Engineer: The target is a thioesterase from Gammaproteobacteria, with this sequence: MGAMTPTVRANVKAWECDVMEHMNVQHYLARSAETVGQLEAILGLSTEPKLALLHRTERVLYMREMRNGDSYTVYTGIFSMGESTLTTFSETHNLDANTIAARFVIDLQLVNIDTCEPVPFPETAHRKAQRIIIEPPEDLRPKQTLVQPPQRDLATAKKYNLFDTACGTIEPWECDARGHLHPRFFMSRCSDAVTHLQRQYGLTPAYRKKHGLGSAALEYNIEFHQTLKAGDALMTKSGLRDISGKTQRFFHWLMNAASGQTVATVETTGTLFDFESRKSVPIPDDLRAMAEHCTVEF

The starting minibinder is: SSPIRELLDYLEELQAEKPPSDFSKSEFRKIVVLFNKVRDRDKSEDGQRIFALARKFLLNNGTQAQFEEIIDFARKVVSS

Predicted starting complex, target first:
Amino acid sequence: MGAMTPTVRANVKAWECDVMEHMNVQHYLARSAETVGQLEAILGLSTEPKLALLHRTERVLYMREMRNGDSYTVYTGIFSMGESTLTTFSETHNLDANTIAARFVIDLQLVNIDTCEPVPFPETAHRKAQRIIIEPPEDLRPKQTLVQPPQRDLATAKKYNLFDTACGTIEPWECDARGHLHPRFFMSRCSDAVTHLQRQYGLTPAYRKKHGLGSAALEYNIEFHQTLKAGDALMTKSGLRDISGKTQRFFHWLMNAASGQTVATVETTGTLFDFESRKSVPIPDDLRAMAEHCTVEF
Amino acid sequence: SSPIRELLDYLEELQAEKPPSDFSKSEFRKIVVLFNKVRDRDKSEDGQRIFALARKFLLNNGTQAQFEEIIDFARKVVSS
């Protein structure tokens, strides 16, 4: 039985914070992506320029906010390692608040970067992995069941009248060293998308300000199907999955606008909270009927 | 064409096929899309009135009377 190892040591910068002075959710993914590069080095894979660990899925649990200036360490271990697959676990520890701010479960696959075909891990990588193999924490919640549409394409999006939300062009500075859109910028598009989705049922910044409401992300589940490169046009189809209780679930299909192919699917869980009481609240009653119309069943 | 015309065209298509009690969730969602286009792209007094009528229709889960009120007013606006 191994132990987790530090893979990122950093602090929260002022420019990483939102209007609430908390680190924005996309910057958590920037640090979880840095962990993959550290794992490549730990496993002895950095000397193989044609091999890379690609994200297949990522689950992010946001547990506590981090504030400007907080110091934190990301600790990382391995849940399991298959022939070409790797499931990692990371925790973001806020050293100044003495809290766990976030957890990440990432499914990775070793591929040849030219062919995108799976490649088996060398035996040396398996031996090196043993030192950081861990058991899942007892309090790690099961992964949410993701939506199962008949197809994830433009025809299905039209049939179900999904909402057009985030769109734009991928820029070179948004890409990783291999020229592919960095995982954090999928998250940034989801942040754009949820804003445009919430407007459909009247949950706007003005409404939240008038009613003293904040919002918080709780969980993201990302499936990566294809890559995007600089110059690619991205579009997003979105819908509301569930509004029961004190949480809301959203889904987004991030698509290559030229091909119409879905490159990533994201499901997010968020909550509203009352600024005065600091407690989670359900969708306000005056918005509920409109939000029900925005809910999609496949 | 104008956001009001787009909304009217779709509502008339539905009117020819079925009553609002038979609209699917997807059909209601398309009405939401179209009425929000009116809110965002038509700031005239007529656009604001259409938005208010459509909102009332959606909040009441689509009564026949409210459906026809939207269509009647939108027809007047489009024809003027």

Analyst: All the structures and binding effects here are computational predictions, and confirming them would take experiments.

Engineer: The first mutant changes the binder's Asn36 to Ser, in helix 2. What happens?

Analyst: Computed binding goes down. Asn36 hydrogen bonds to both the side chain and the backbone of the target's Gln200. Serine keeps the side-chain bond but loses the backbone one, probably because its short hydroxyl group cannot span what an amide can. The starting design remains the parent.

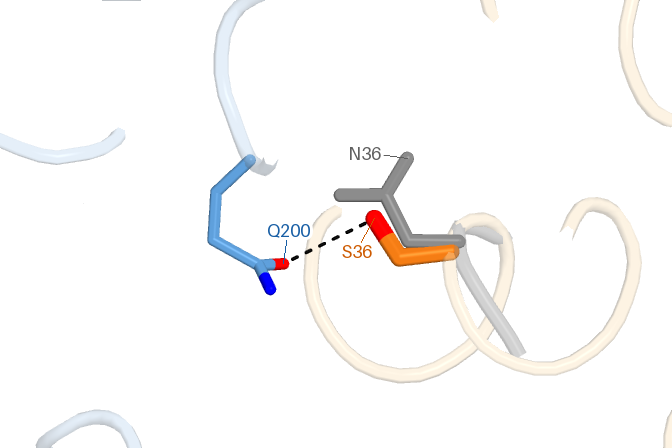
Asn36 to Ser beside the target's Gln200, with the old side chain in gray, the new one in orange and target residues in blue. The close-ups each come from a single predicted structure, whose polar contacts are dashed; only those that persist from model to model count as bonds in the text.

Engineer: What about Lys30 to Gly, in the same helix?

Analyst: Predicted binding is improved, and this mutant becomes the parent. Lys30 rests against the target's Asn161, whereas glycine only grazes it. Less contact is not an obvious benefit, and glycine usually destabilizes a helix, but removing a long side chain may ease crowding beside that target loop.

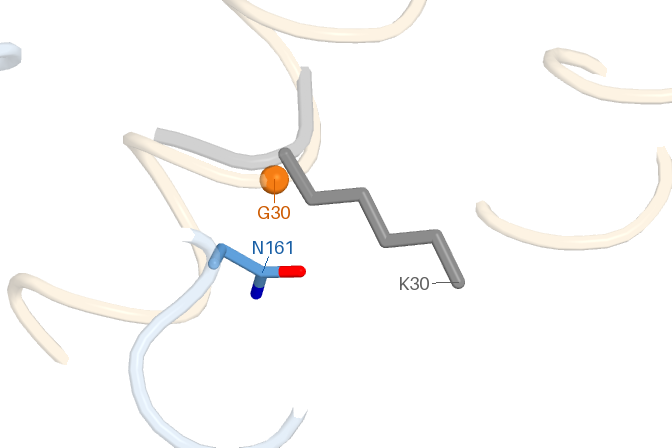
Lys30 to Gly next to the target's Asn161.

Engineer: How does Arg29 to Leu do together with Arg39 to Phe, both in helix 2?

Analyst: It ranks far lower, with no reliable docking arrangement. In the parent, Arg29 hydrogen bonds to the backbone of the target's Tyr160 and Thr295 and lies against Phe163, Cys294 and Val296. Leucine's side chain cannot make such bonds. Phenylalanine likewise cannot replace Arg39's bond to the backbone of the target's Arg199, although it removes a pairing of like charges. Losing Arg29 seems the likelier cause, but the effects cannot be separated.

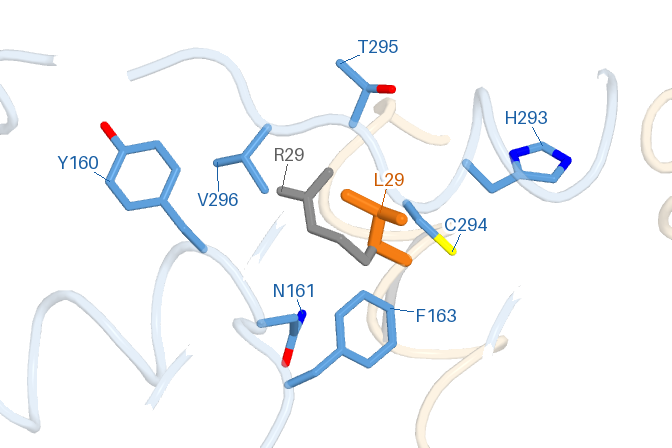
Arg29 to Leu, overlaid on the parent's pose, among the target's Tyr160, Asn161, Phe163 and His293 through Val296.

Engineer: Still in helix 2, what comes of Phe28 to Arg with Val33 to Lys?

Analyst: Predicted affinity increases, so both mutations carry forward. Arg28 leans on the target's His293, as phenylalanine does. Val33 meets only the target's Phe163, while the longer lysine extends along Asn161, Leu162 and Phe163 and hydrogen bonds to the backbone of Leu162. That reach could explain the gain, though neither mutation is tested alone.

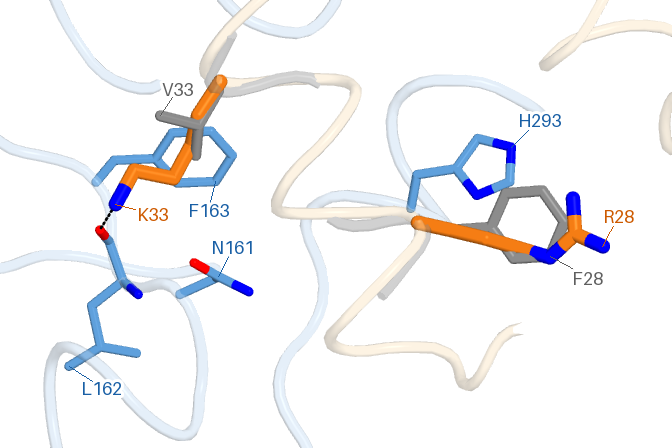
Val33 to Lys and Phe28 to Arg, with the target's Asn161, Leu162, Phe163 and His293.

Engineer: Next come Leu34 to Arg and Phe35 to Met in helix 2, plus Asp72 to Ala in helix 4.

Analyst: Computed binding goes up, and this mutant is the new parent. None of the replaced residues has a lasting target contact in the previous parent. Arg34 now hydrogen bonds to the target's Asn161, and the flexible, nonpolar Met35 settles against the target's Met290. Ala72 stays off the interface. Both new contacts pair suitable chemistries, but the credit belongs to the set.

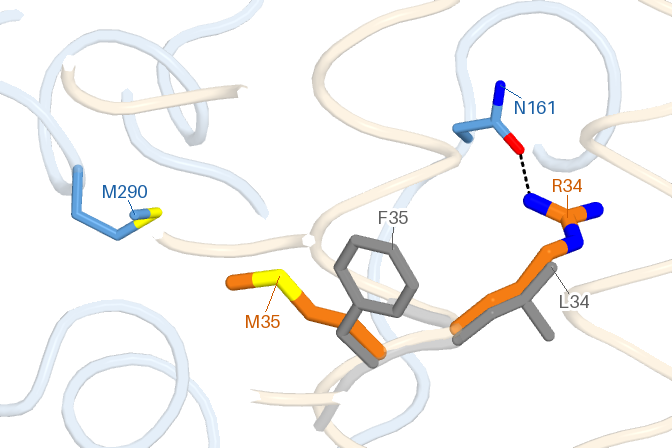
Phe35 to Met and Leu34 to Arg, with the target's Asn161 and Met290.

Engineer: What does Glu27 to Arg do in helix 2?

Analyst: It is predicted to diminish binding greatly. Either side chain only brushes the target's Asn161, so local contact does not explain this. Elsewhere the interface shifts. The binder's Ser26 and Arg28 gain hydrogen bonds, and its Leu59 reaches the target's Ala289. However, Lys25 loses its bond to the target's Thr295, and Val32 and Leu58 lose a contact and a backbone bond, respectively, with the target's His293. Extra positive charge on an already basic helix may disturb how it sits.

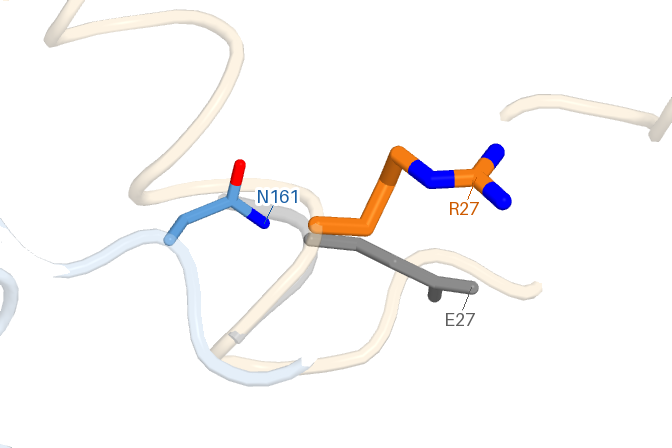
Glu27 to Arg near the target's Asn161.

Engineer: And Lys25 to Glu, near the start of that helix?

Analyst: Predicted affinity decreases sharply, and the binder has no well-defined placement. Lys25 lies against the target's Thr295, hydrogen bonds to it and forms a salt bridge with Glu297. Glutamate would put a negative charge opposite that acidic residue, presumably turning attraction into repulsion.

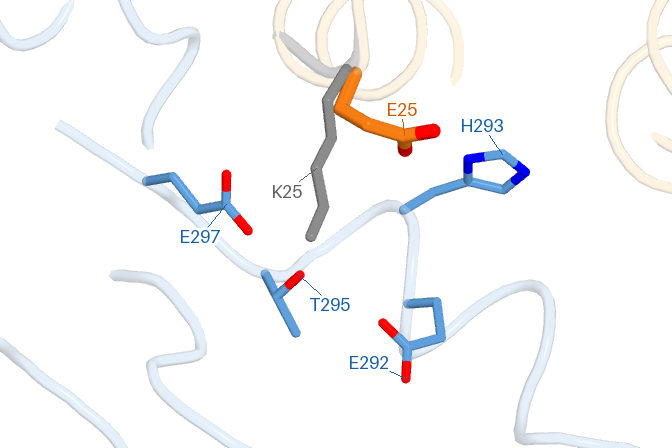
Lys25 to Glu, overlaid on the parent's pose, with the target's Glu292, His293, Thr295 and Glu297.

Engineer: How does the current parent respond to Gly30 to Lys?

Analyst: Computed binding goes down steeply, leaving no trustworthy model of the complex. Gly30 sits lightly against the target's Asn161. The starting design accommodates lysine here, but the binder now also has Lys33 and Arg34 along that target loop, so there may be less room for another long, positive side chain.

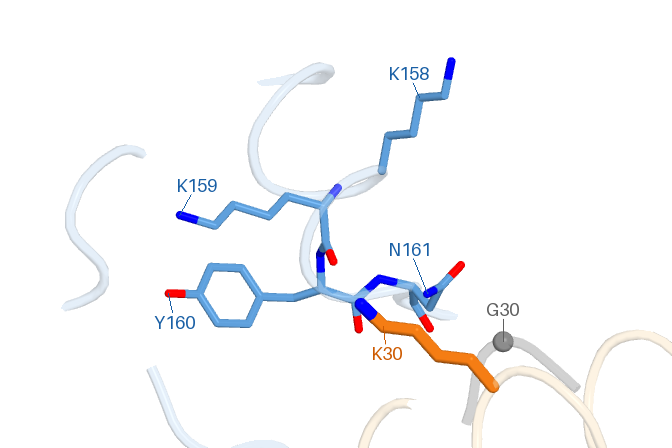
Gly30 to Lys, overlaid on the parent's pose, beside the target's Lys158, Lys159, Tyr160 and Asn161.

Engineer: What about Gly30 to Leu with Thr63 to Pro, which is in a binder loop?

Analyst: This mutant ranks much lower, and its placement is uncertain. Leucine adds nonpolar bulk where glycine just skims the target's polar Asn161, which could cause crowding. Thr63 has no persistent target contact, but proline restricts the backbone and might reshape the loop. Either mutation could be responsible.

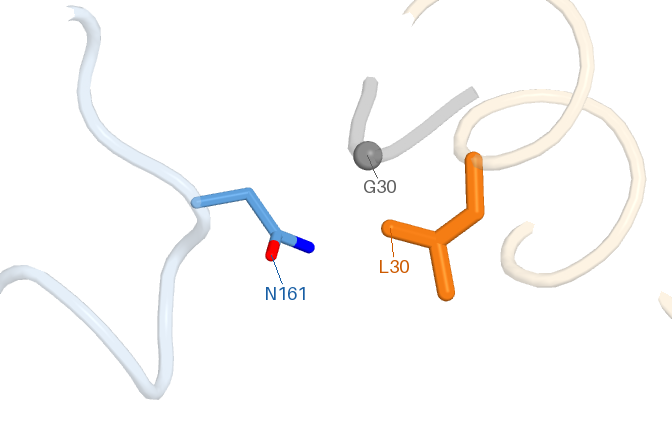
Gly30 to Leu beside the target's Asn161.

Engineer: Suppose the binder takes Asn36 to Ile.

Analyst: Predicted binding is reduced. Isoleucine still touches the target's Gln200, but its hydrocarbon side chain forms none of asparagine's hydrogen bonds. Taken with the serine result, this suggests that the position needs both polarity and enough reach to engage the glutamine's side chain and backbone.

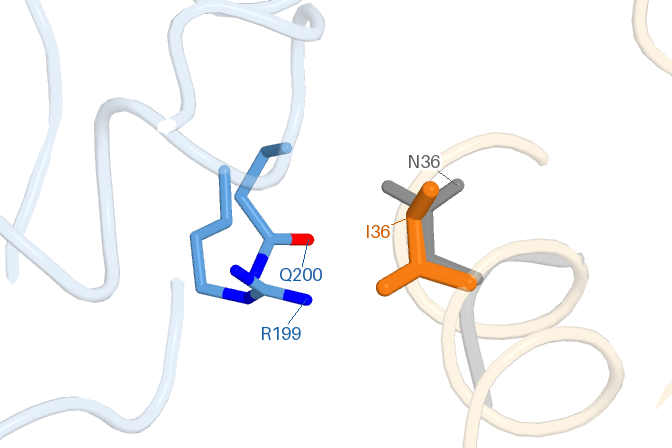
Asn36 to Ile, with the target's Arg199 and Gln200.

Engineer: What happens with Lys25 to Arg, Gly30 to Ala and Arg39 to Trp together?

Analyst: Predicted affinity decreases by a wide margin, and no dependable binding arrangement emerges. Arginine keeps the charge that Lys25 offers the target's Glu297, but changes its shape. Alanine adds a methyl group near the target's Asn161, and tryptophan puts a large ring where Arg39 now only grazes the target's Arg199. Any of these might spoil the fit, so this does not show that arginine alone is unsuitable at 25.

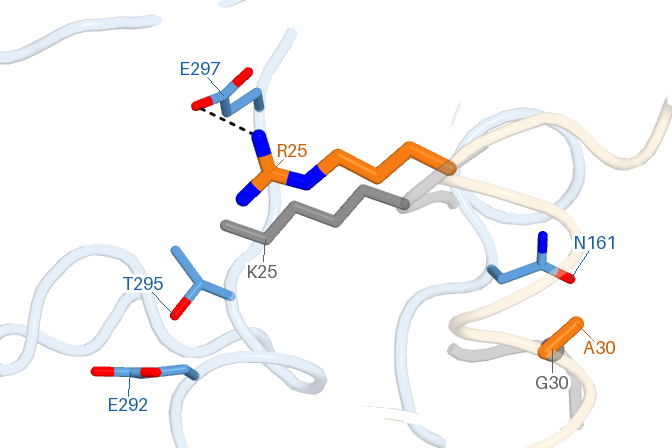
Lys25 to Arg and Gly30 to Ala, with the target's Asn161, Glu292, Thr295 and Glu297.

Engineer: Over in helix 3, how does Leu58 to Phe fare?

Analyst: It ranks far below the parent and cannot be placed reliably on the target. Leu58 nestles against the target's Met290 and His293, and its own backbone hydrogen bonds to His293. Phenylalanine is also hydrophobic, but its larger, rigid ring probably does not fit that space, and could push the backbone out of bonding range.

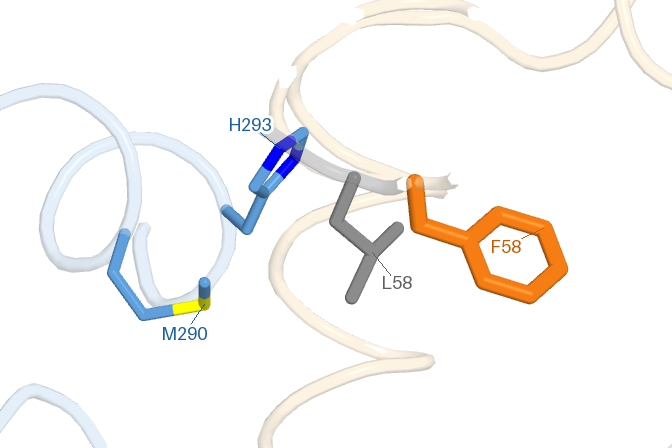
Leu58 to Phe, overlaid on the parent's pose, with the target's Met290 and His293.

Engineer: Back in helix 2, what about Ser26 to Phe, Glu27 to Ala and Arg34 to Leu?

Analyst: Predicted binding is greatly reduced. Phe26 spreads over the target's Lys159, Tyr160 and Asn161 and keeps its own backbone bond to Asn161, but loses serine's bond to the backbone of Lys159. Ala27 and Leu34 have no lasting target contact, so Arg34's bond to Asn161 disappears too. The binder's Lys25 and Arg29 gain bonds to the target backbone, yet Lys25 loses its salt bridge with the target's Glu297 and Arg29 leaves His293. The new contacts apparently cannot make up for these combined losses.

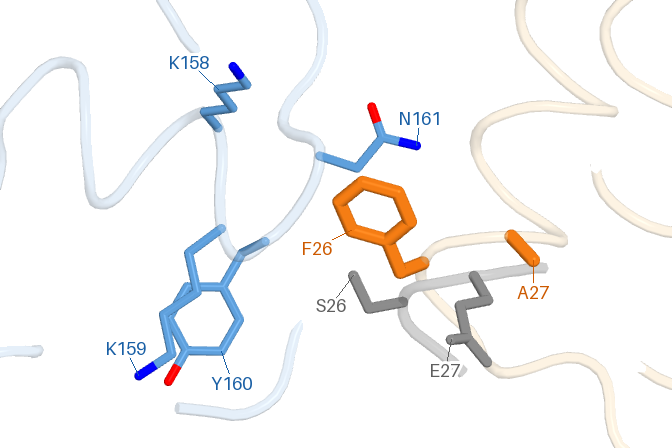
Ser26 to Phe and Glu27 to Ala, with the target's Lys158, Lys159, Tyr160 and Asn161.

Engineer: And the combination of Glu27 to Arg, Arg34 to Asn and Leu58 to Phe?

Analyst: Computed binding goes down a long way, with no credible docked structure. Arg27 and Phe58 each cause a large predicted loss alone, and combining them with Asn34 brings no rescue. Asparagine may be too short to preserve Arg34's bond to the target's Asn161, but its own effect is hidden.

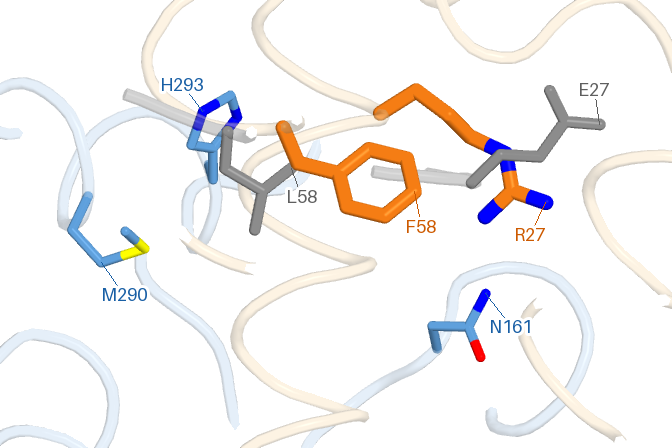
Leu58 to Phe and Glu27 to Arg, overlaid on the parent's pose, with the target's Asn161, Met290 and His293.

Engineer: What follows from Arg28 to Lys with Glu45 to Pro, in helix 3?

Analyst: Predicted binding is essentially unchanged, and the parent stays. Lysine lies against the target's His293 just as arginine does, suggesting that either long side chain can supply this contact. Neither glutamate nor proline at 45 has a sustained contact with the target.

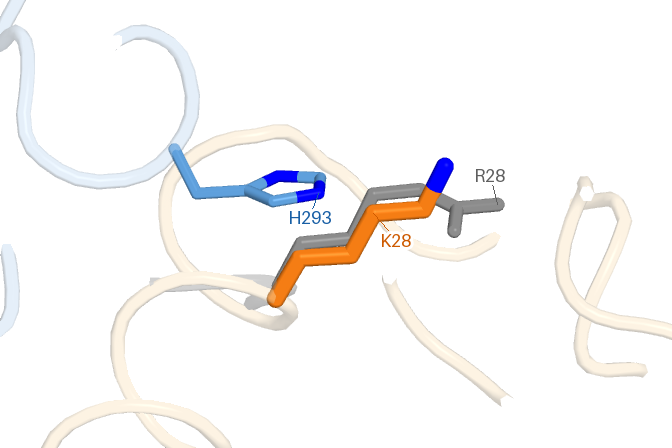
Arg28 to Lys against the target's His293.

Engineer: How about Glu17 to Arg, in helix 1, along with Gly30 to Lys?

Analyst: The pair is predicted to diminish binding. Position 17 stays clear of the target, while Lys30 presses against the target's Asn161. The binder's Ser26 and Lys33 gain contact with Asn161 too, but Arg34 loses its bond to it, and Lys33 loses the salt bridge it makes with the target's Asp164 in the parent. This fits the idea that a side chain at 30 displaces its neighbors. The contacts do not explain why the drop is milder than with Lys30 alone.

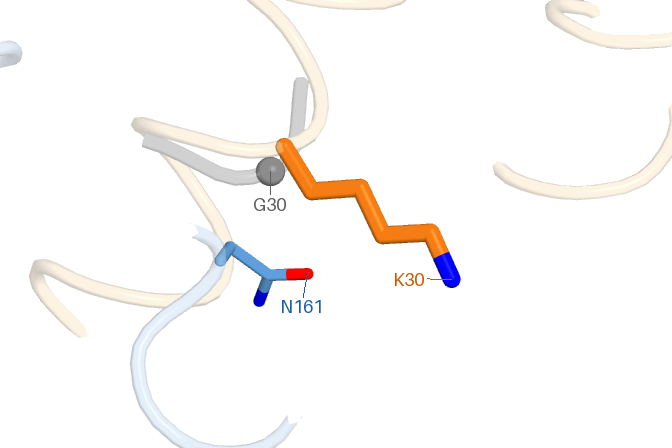
Gly30 to Lys next to the target's Asn161.

Engineer: What is the effect of Glu27 to Val with Arg39 to Gly?

Analyst: The mutant ranks much lower, with no clear position on the target. Glu27 and Arg39 only skim the target's Asn161 and Arg199, respectively, so lost contacts explain little. Valine and glycine both favor helices less than the residues they replace, and might together unsettle helix 2.

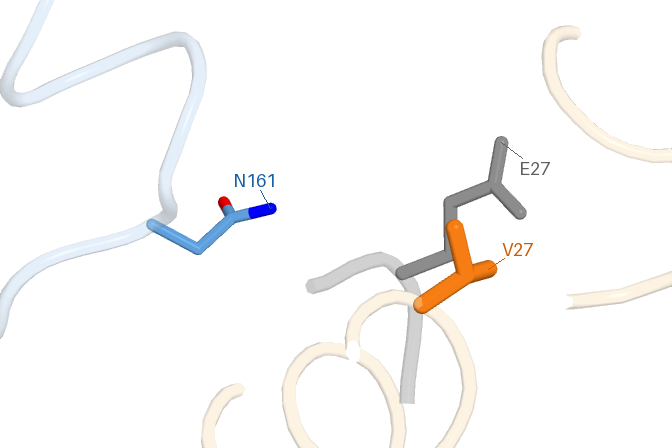
Glu27 to Val, overlaid on the parent's pose, near the target's Asn161.

Engineer: Which design comes out best overall?

Analyst: The parent carrying Phe28 to Arg, Lys30 to Gly, Val33 to Lys, Leu34 to Arg, Phe35 to Met and Asp72 to Ala. It ranks far higher than the starting design, and its interface is predicted with confidence. Its sequence is: SSPIRELLDYLEELQAEKPPSDFSKSERRGIVKRMNKVRDRDKSEDGQRIFALARKFLLNNGTQAQFEEIIAFARKVVSS

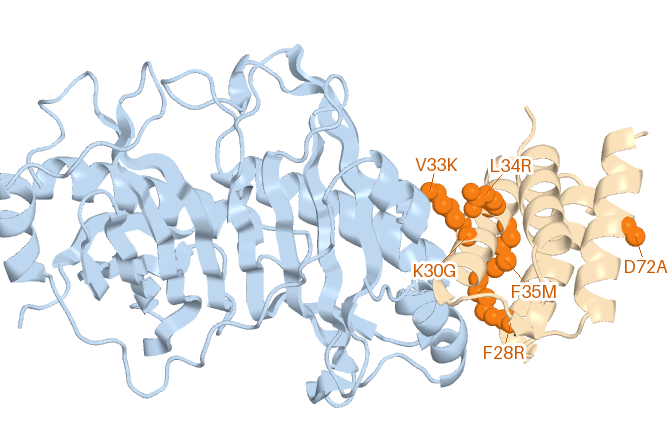
The final complex, with the target in pale blue, the binder in pale orange and side chains that differ from the start as orange spheres.

Engineer: So what does this target want from a binder?

Analyst: The predictions favor a nonpolar center bordered by well-placed polar groups, mostly on helix 2. The binder's Val32, Met35, Leu58 and Leu59 gather around the target's Met290, with Val32 and Leu58 also meeting His293. Leucine suits 58 far better than phenylalanine, while 28 accepts arginine or lysine against His293.

Around that center, the predictions favor Lys25 opposite the target's Glu297 and Asn36 bonding to its Gln200. The best design also uses Ser26 and Arg29 to bond to the target backbone, Lys33 to pair with the target's Asp164, and Arg34 to reach its Asn161, although these positions change only in combination with others. Glycine is preferred at 30, apparently to leave room beside that loop.

The changes to avoid are an acid at 25, bulk at 30, an aromatic ring at 58, and a shorter or nonpolar side chain at 36. Glu27 is also worth keeping despite its faint contact, since arginine there is strongly disfavored and every mutant that replaces it ranks far lower.